Reading mutations in a nanobody designed against an ArsR family regulator

The target is an ArsR family transcriptional regulator from Armatimonas: MTNYTLDMPTLERIAPTIRVLSHPLRLRILDFLEKSGSPQRVTEIVDASEGAQQAIVSQQLKIMRDSGILSAERRGNCVYYSISNRASLYFLDCIRTHESN

The starting nanobody, numbered sequentially rather than by an antibody scheme, is: EVQLVESGGGLVQPGGSLRLSCAASGFELQYIASIGWVRRAPGKGEELVARIAPIDGSTSYADSVKGRFTISADISKNTAYLQMNSLRVEDTAVYYCARSSLLRALRVSEFKYWGQGTLVTVSS

Predicted starting complex, target first:
């Protein structure tokens, strides 16, 4: 049997992710990380953010990490960020296919 | 530098099996949206054969290969595979490994990074 109605537990799990991603700089970071295909340092993410200040980018990375969208990993003396949330990739698909026009 | 290197092609009889490999470099399979296999037969267009999203393991297959082909990814080796069983003459093609920025890539045009291809010939 196919169930076309989303249940409330599912909606409660997904809504916080959507709320966090409803932010232009966070979407830019997500887009960059997927295109890179590897974990990236803060300086690389800042360079990709088209003029955003490092302090602002670092704040967004912390928010995205704390929400479970990104993972942070220490490699040597640097911290690297990567996408760790599949719902975020589904959301990115929607944006990328919608804006192809 | 992003690279995809296919191997495992060759000549095989109908009913036989081959396993294609796609060694990735310049990125890590566990962090990309999807990777797949596209085939091009002489005088025919391109066909998306199989796709896998490494983050959740989800797959899709062309109707022409369902039940016969299996795509997989080995994160530790940074390599994707296409296991091809019960091969038919119409499976003869150059097989390309390709990467998409879409998790649910459905069309060949959505794949942006391509390997050089490996030839699979199915004949008696």
């Amino acid at each position: 049997m196919t169930n076309y109605t989303l249940d409330m537990p599912t909606l409660e799990r997904i809504a916080p992710t959507i709320r966090v991603l409803s932010h232009p700089l966070r979407l830019r970071i997500l887009d960059f990380l997927e295109k890179s295909g590897s974990p990236q340092r803060v300086t690389e993410i800042v360079d990709a953010s088209e003029g955003a200040q490092q302090a602002i980018v670092s704040q967004q990375l912390k928010i995205m990490r704390d929400s479970g969208i990104l993972s942070a990993e220490r490699r040597g003396n640097c911290v690297y960020y990567s996408i760790s949330n599949r719902a975020s990739l589904y959301f990115l698909d929607c944006i990328r296919t919608h804006e192809s026009n | 530098e992003v690279q995809l290197v296919e191997s495992g092609g060759g000549l095989v009889q109908p009913g036989g099996s081959l396993r294609l490999s796609c060694a990735a470099s310049g990125f890590e399979l566990q962090y990309i949206a999807s990777i797949g296999w596209v085939r091009r037969a002489p005088g025919k267009g391109e066909e998306l054969v199989a796709r896998i999203a490494p983050i959740d393991g989800s797959t899709s297959y062309a109707d022409s290969v369902k039940g016969r082909f299996t795509i997989s990814a080995d994160i530790s080796k940074n390599t994707a595979y296409l296991q091809m069983n019960s091969l038919r003459v119409e499976d003869t093609a150059v097989y390309y490994c390709a990467r998409s920025s879409l998790l649910r890539a459905l069309r060949v045009s959505e794949f942006k990074y391509w390997g050089q291809g490996t030839l699979v010939t199915v004949s008696s």

All structures and binding effects here come from computation, not from measurement.

What happens to binding in the mutant with A33R, D56M and R104F? It is predicted to fall sharply. In the starting design, our first baseline, binder Ala33 sits against target Glu34, while binder Asp56 and Arg104 both touch target Tyr90. The mutant cannot be placed reliably on the target, so its contacts cannot tell us which mutation is responsible.

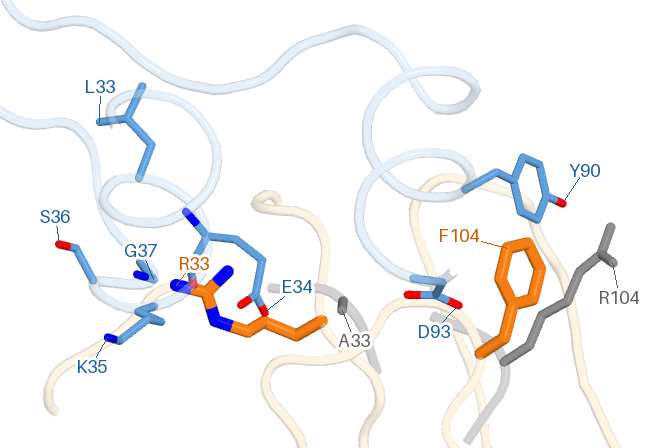
A33R and R104F are laid onto the earlier pose, with old side chains gray, new ones orange and target residues, including Glu34, Tyr90 and Asp93, blue. Dashes in these pictures mark polar contacts in a single prediction; the discussion ignores those that don't recur across predictions.

Relative to the baseline, is the D56I mutant a tighter or a looser binder? Much looser, by prediction. Asp56, in the binder's CDR2 loop, hydrogen bonds to target Tyr90 and rests against target Arg86. With isoleucine, no dependable pose emerges. This spot probably prefers a polar group, since a hydrocarbon side chain can neither accept that bond nor complement arginine's charge.

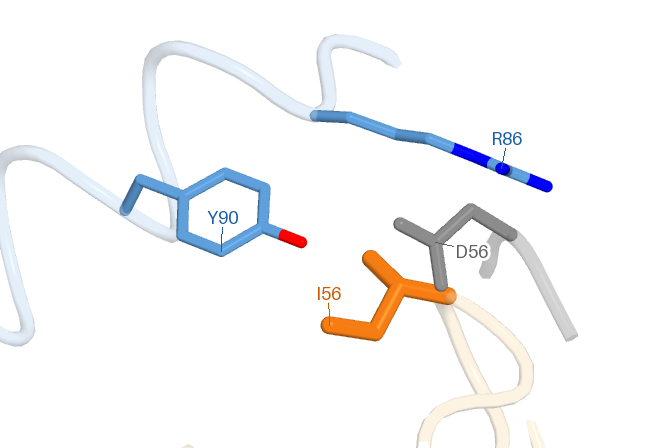
D56I is shown beside target Arg86 and Tyr90.

Suppose A33L and I55F are present. Does the nanobody become a poorer binder? No, it is predicted to be a better one. In CDR1, Leu33 keeps alanine's backbone hydrogen bond and packing with target Glu34, and also reaches target Leu89 and Asp93. In CDR2, Phe55 retains isoleucine's contacts with target Arg86 and Leu89, adding Tyr90 and a backbone hydrogen bond to Arg86. Burying more nonpolar surface plausibly outweighs some lost CDR3 contacts, though neither mutation can be credited alone. Both enter the baseline.

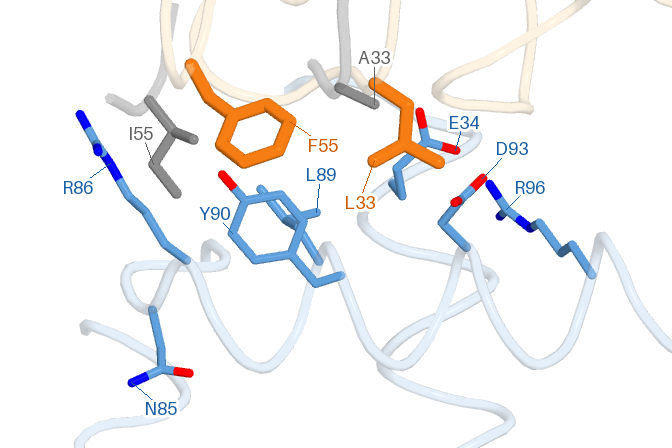
I55F and A33L appear with target Glu34, Arg86, Leu89, Tyr90 and Asp93.

Is the mutant with L33Y and L103N a gain, a loss or neutral for binding? A large predicted loss. In the baseline, Leu103 of CDR3 lies against target Tyr90 and Asp93, and binder Leu33 meets the same helix. The mutant has no convincing pose. Bulk at 33 or polarity at 103 could each spoil that packing.

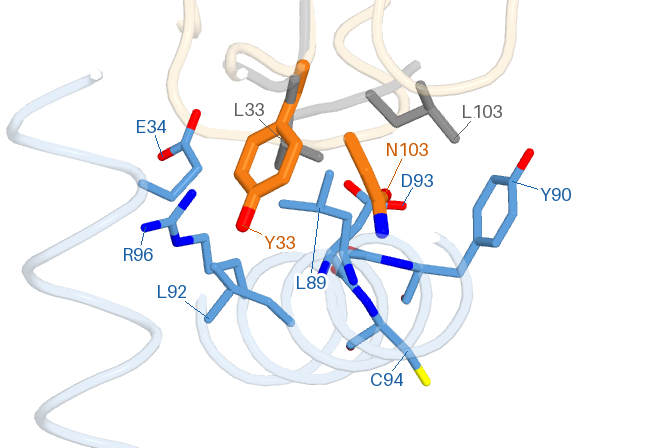
L33Y and L103N are laid onto the earlier pose near target Glu34, Leu89, Tyr90 and Asp93.

Does F55W weaken or strengthen binding? It greatly weakens modelled binding. Binder Phe55 spans target Arg86, Leu89 and Tyr90, whereas tryptophan touches only Arg86 and loses the backbone hydrogen bond. Although binder Ser101 regains a hydrogen bond to target Glu34, the double ring seems too large to settle here.

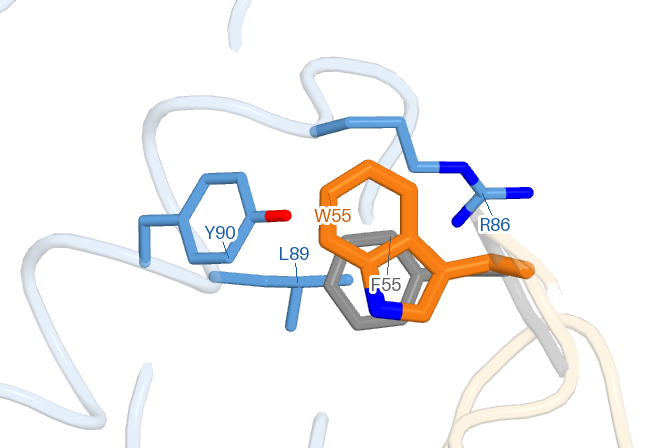
F55W is shown with target Arg86, Leu89 and Tyr90.

Is the mutant with F55L and L102F predicted to bind more strongly? No, it is expected to bind more weakly. Binder Leu55 keeps phenylalanine's partners, and Phe102 in CDR3 extends leucine's contact with target Arg96 to Thr97 and Ser100. The contacts do not explain the decline, a reminder that touching more residues need not help.

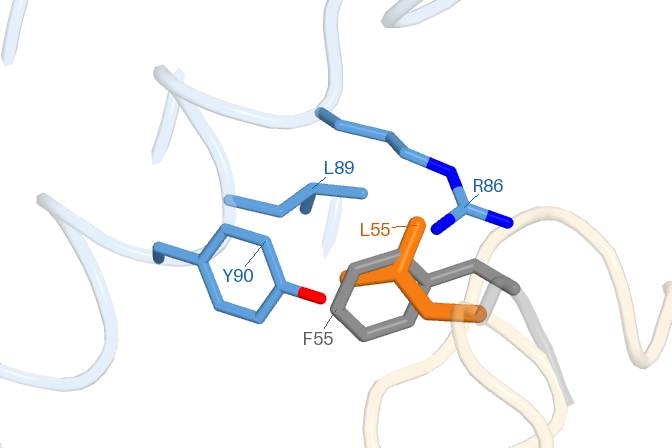
F55L appears beside target Arg86, Leu89 and Tyr90.

What happens to binding with I32V and F55I? It is predicted to stay about level. Binder Ile32 only grazes target Glu34 and Gly37, and valine makes no lasting contact. Binder Ile55 keeps the backbone bond to target Arg86 but packs only against Leu89 and Tyr90. The nanobody also shifts, so that its Phe27, Glu28 and Tyr31 leave target Gly37 while its Val2 and Tyr31 find new contacts, perhaps in compensation. Neither mutation is kept.

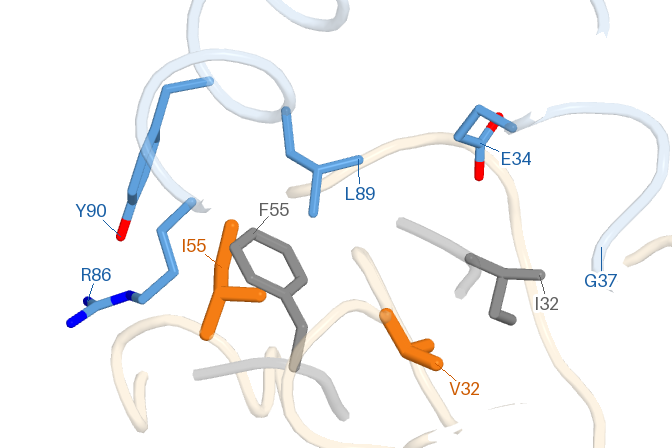
F55I and I32V are shown with target Glu34, Gly37, Arg86, Leu89 and Tyr90.

Compared with the baseline, does the S101F mutant bind more tightly or more loosely? More tightly, the prediction says. In CDR3, Phe101 preserves serine's packing and backbone hydrogen bond with target Arg96 and adds contact with target Lys35. Lysine and arginine have long hydrocarbon stems, which may suit a ring of this size. Binder Arg99 also gains a salt bridge to target Glu34. S101F joins the baseline.

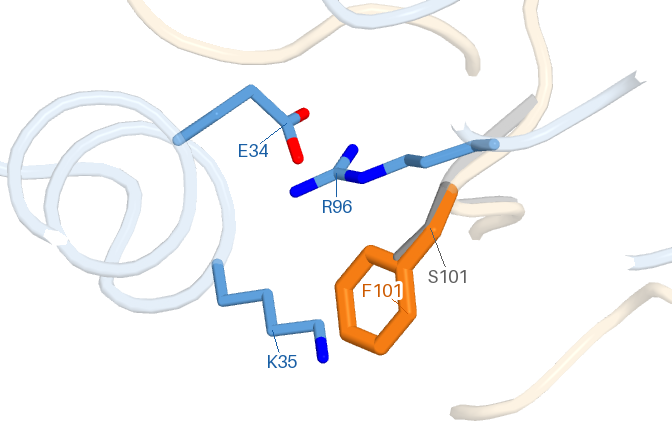
S101F appears among target Glu34, Lys35 and Arg96.

If L33K is introduced, does the nanobody become a poorer binder? Yes, it is computed to be far poorer. Binder Leu33 fits against target Glu34, Leu89 and Asp93, but the lysine mutant finds no reliable pose. The nearby acids might seem to invite a positive charge, yet burying one probably costs more than they repay.

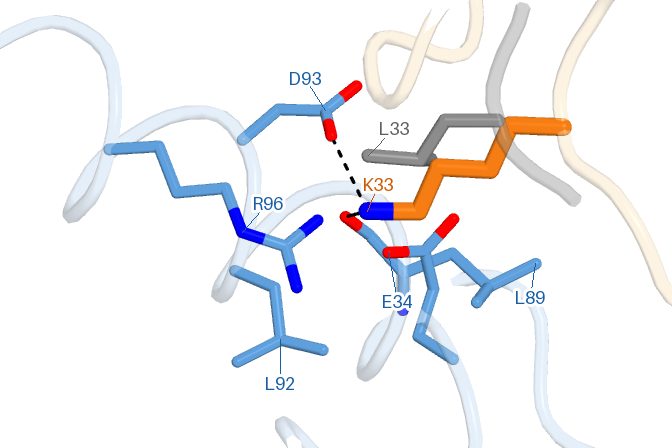
L33K is shown near target Glu34, Leu89, Leu92 and Asp93.

Would you call the mutant with E28Y, L33F and F101Y a gain, a loss or neutral? A large loss in predicted binding. In CDR1, Tyr28 keeps glutamate's backbone bond to target Gly37 and adds Ser38, while binder Phe33 reaches further, to target Leu92. However, binder Tyr101 stops packing against target Arg96, and binder Phe55 loses its backbone bond to target Arg86. The added bulk may unseat the loops, though no single cause is isolated.

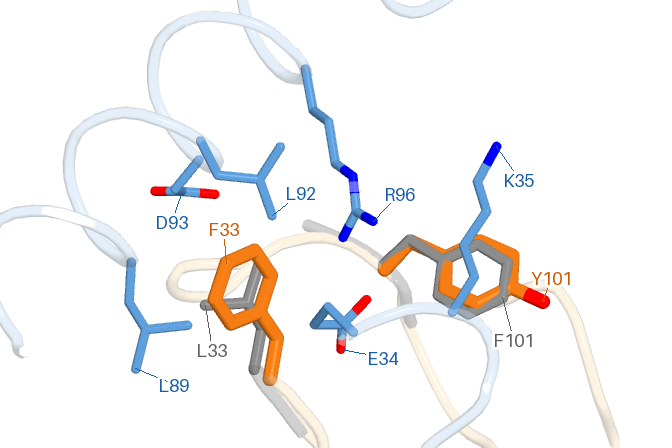
L33F and F101Y appear with target Glu34, Lys35, Leu89, Leu92 and Arg96.

Do E28D and L103I together weaken or strengthen binding? They are predicted to weaken it. Binder Asp28 keeps the backbone bond to target Gly37, and binder Ile103 meets target Tyr90 and Asp93 just as leucine does. These unchanged contacts leave the result unexplained.

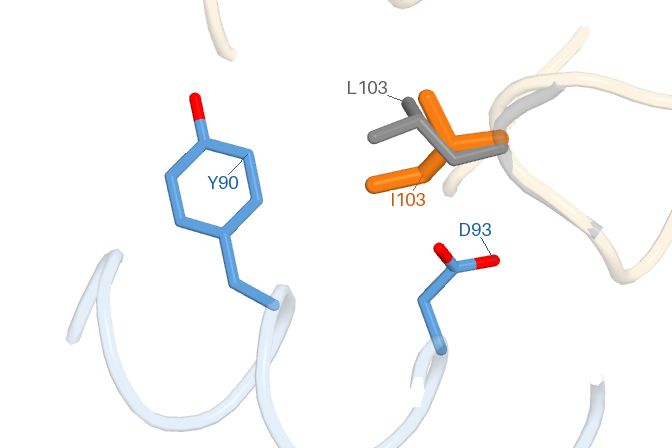
L103I is shown beside target Tyr90 and Asp93.

Is the F101W mutant expected to bind more strongly? No, its computed binding is weaker. Like phenylalanine, binder Trp101 lies against target Lys35 and Arg96 and makes the backbone bond to Arg96. The contacts offer no reason, though the larger ring may fit less comfortably.

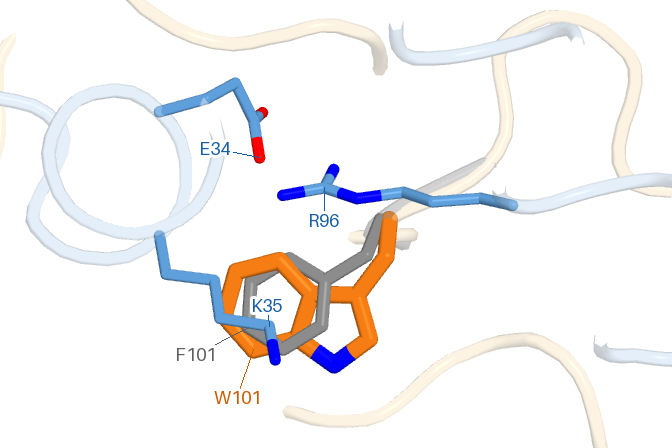
F101W appears with target Glu34, Lys35 and Arg96.

What happens to binding with L103I, R107D and F111W, all in CDR3? It is predicted to go up. Binder Ile103 preserves leucine's packing against target Tyr90 and Asp93 and its backbone bond to Asp93. Binder positions 107 and 111 have no persistent target contact before or after, so an indirect effect on loop shape or charge is possible. Since L103I also appears in an earlier mutant that fares worse, the credit belongs only to the combination. All three enter the baseline.

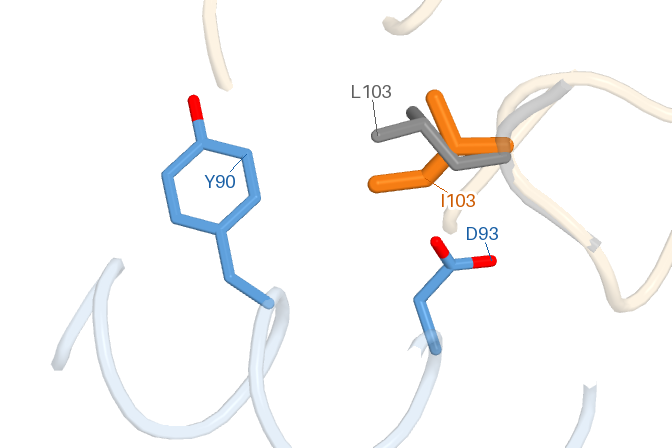
L103I is drawn against target Tyr90 and Asp93.

Relative to this baseline, is the mutant with F55H, D56E and R99K a tighter or a looser binder? Far looser, as modelled. Binder His55 keeps its backbone bond but gives up packing against target Arg86 and Tyr90, while binder Glu56 retains aspartate's contacts with Tyr90. Binder Arg99 bonds to the backbone of target Glu34 and Lys35 and forms a salt bridge with Glu34, all of which lysine loses. Lysine probably cannot imitate arginine's broad, branched tip, although the other mutations may share the blame.

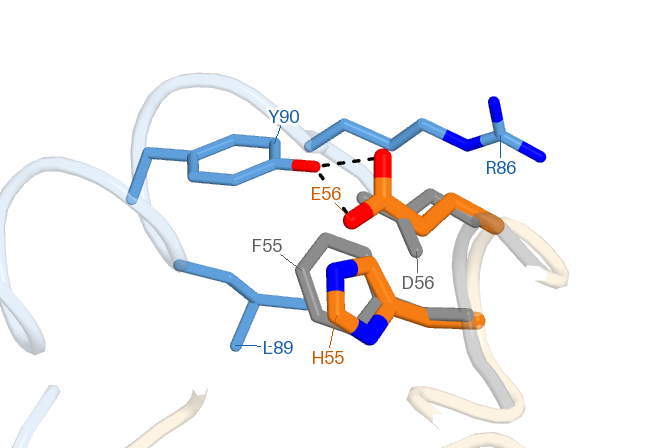
F55H and D56E are shown with target Arg86, Leu89 and Tyr90.

Suppose the nanobody carries E28F and L33N. Is it a poorer binder? Yes, it is predicted to be much poorer. Binder Phe28 keeps the backbone bond to target Gly37 and adds Ser38. Binder Asn33 holds target Glu34 but loses leucine's contacts with Leu89 and Asp93, and binder Phe55 loses its backbone bond to target Arg86. This fits a preference for nonpolar packing at 33, without proving it.

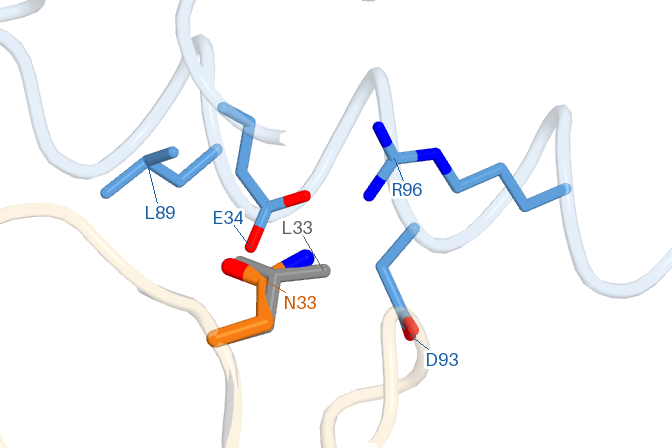
L33N appears near target Glu34, Leu89, Asp93 and Arg96.

Does the mutant with Y31W, L33A and F55D count as a gain, a loss or neutral? A large loss in computed binding. In the baseline, Tyr31 of CDR1 covers target Gly37, Ser38, Pro39 and Ser82. The mutant yields no trustworthy pose. Shrinking binder residue 33 and charging 55 likely strip away packing around target Leu89, and the effect of Y31W cannot be separated.

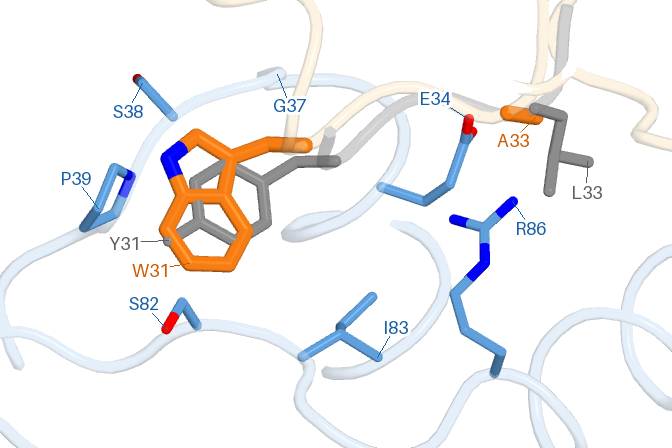
Y31W and L33A are shown with target Glu34, Gly37, Ser38, Pro39 and Ser82.

The best design overall carries A33L, I55F, S101F, L103I, R107D and F111W, and is predicted to bind far better than the start, with a confidently modelled interface: EVQLVESGGGLVQPGGSLRLSCAASGFELQYILSIGWVRRAPGKGEELVARIAPFDGSTSYADSVKGRFTISADISKNTAYLQMNSLRVEDTAVYYCARSFLIRALDVSEWKYWGQGTLVTVSS

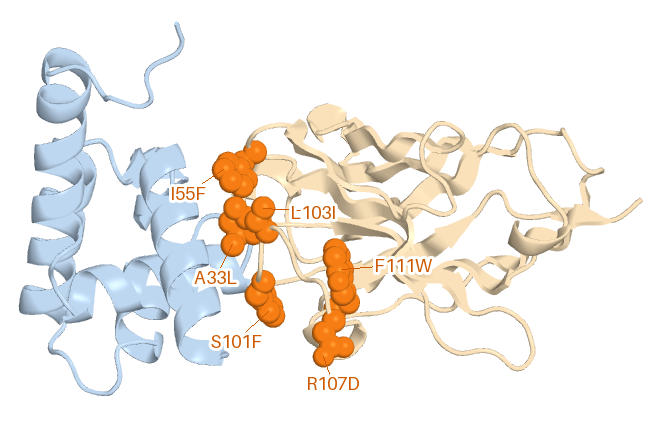
The final complex shows the target in pale blue and the binder in pale orange, with side chains that differ from the start as orange spheres.

What, then, does this target want? The predictions favor a binder that lays suitably sized nonpolar side chains along the target's helical stretch from Arg86 to Arg96 and hydrogen bonds to its Glu34 to Gly37 segment. On the binder, that means leucine at 33, phenylalanine at 55 and 101, leucine at 102, and leucine or isoleucine at 103. Isoleucine at 55 also appears workable, alongside I32V in a shifted pose. The favored design keeps binder Asp56 for target Tyr90, binder Arg99 for target Glu34 and Lys35, and binder Phe27, Tyr31 and the backbone of residue 28 for the target loop around Gly37.

The predictions argue most directly against lysine at binder position 33, isoleucine at 56 and tryptophan at 55 or 101. Less certainly, because the mutations come in groups, they disfavor aromatic or polar residues at 33, polar ones at 55 or 103, and lysine at 99. They favor filling the available space while preserving the surrounding hydrogen bonds, rather than simply adding bulk.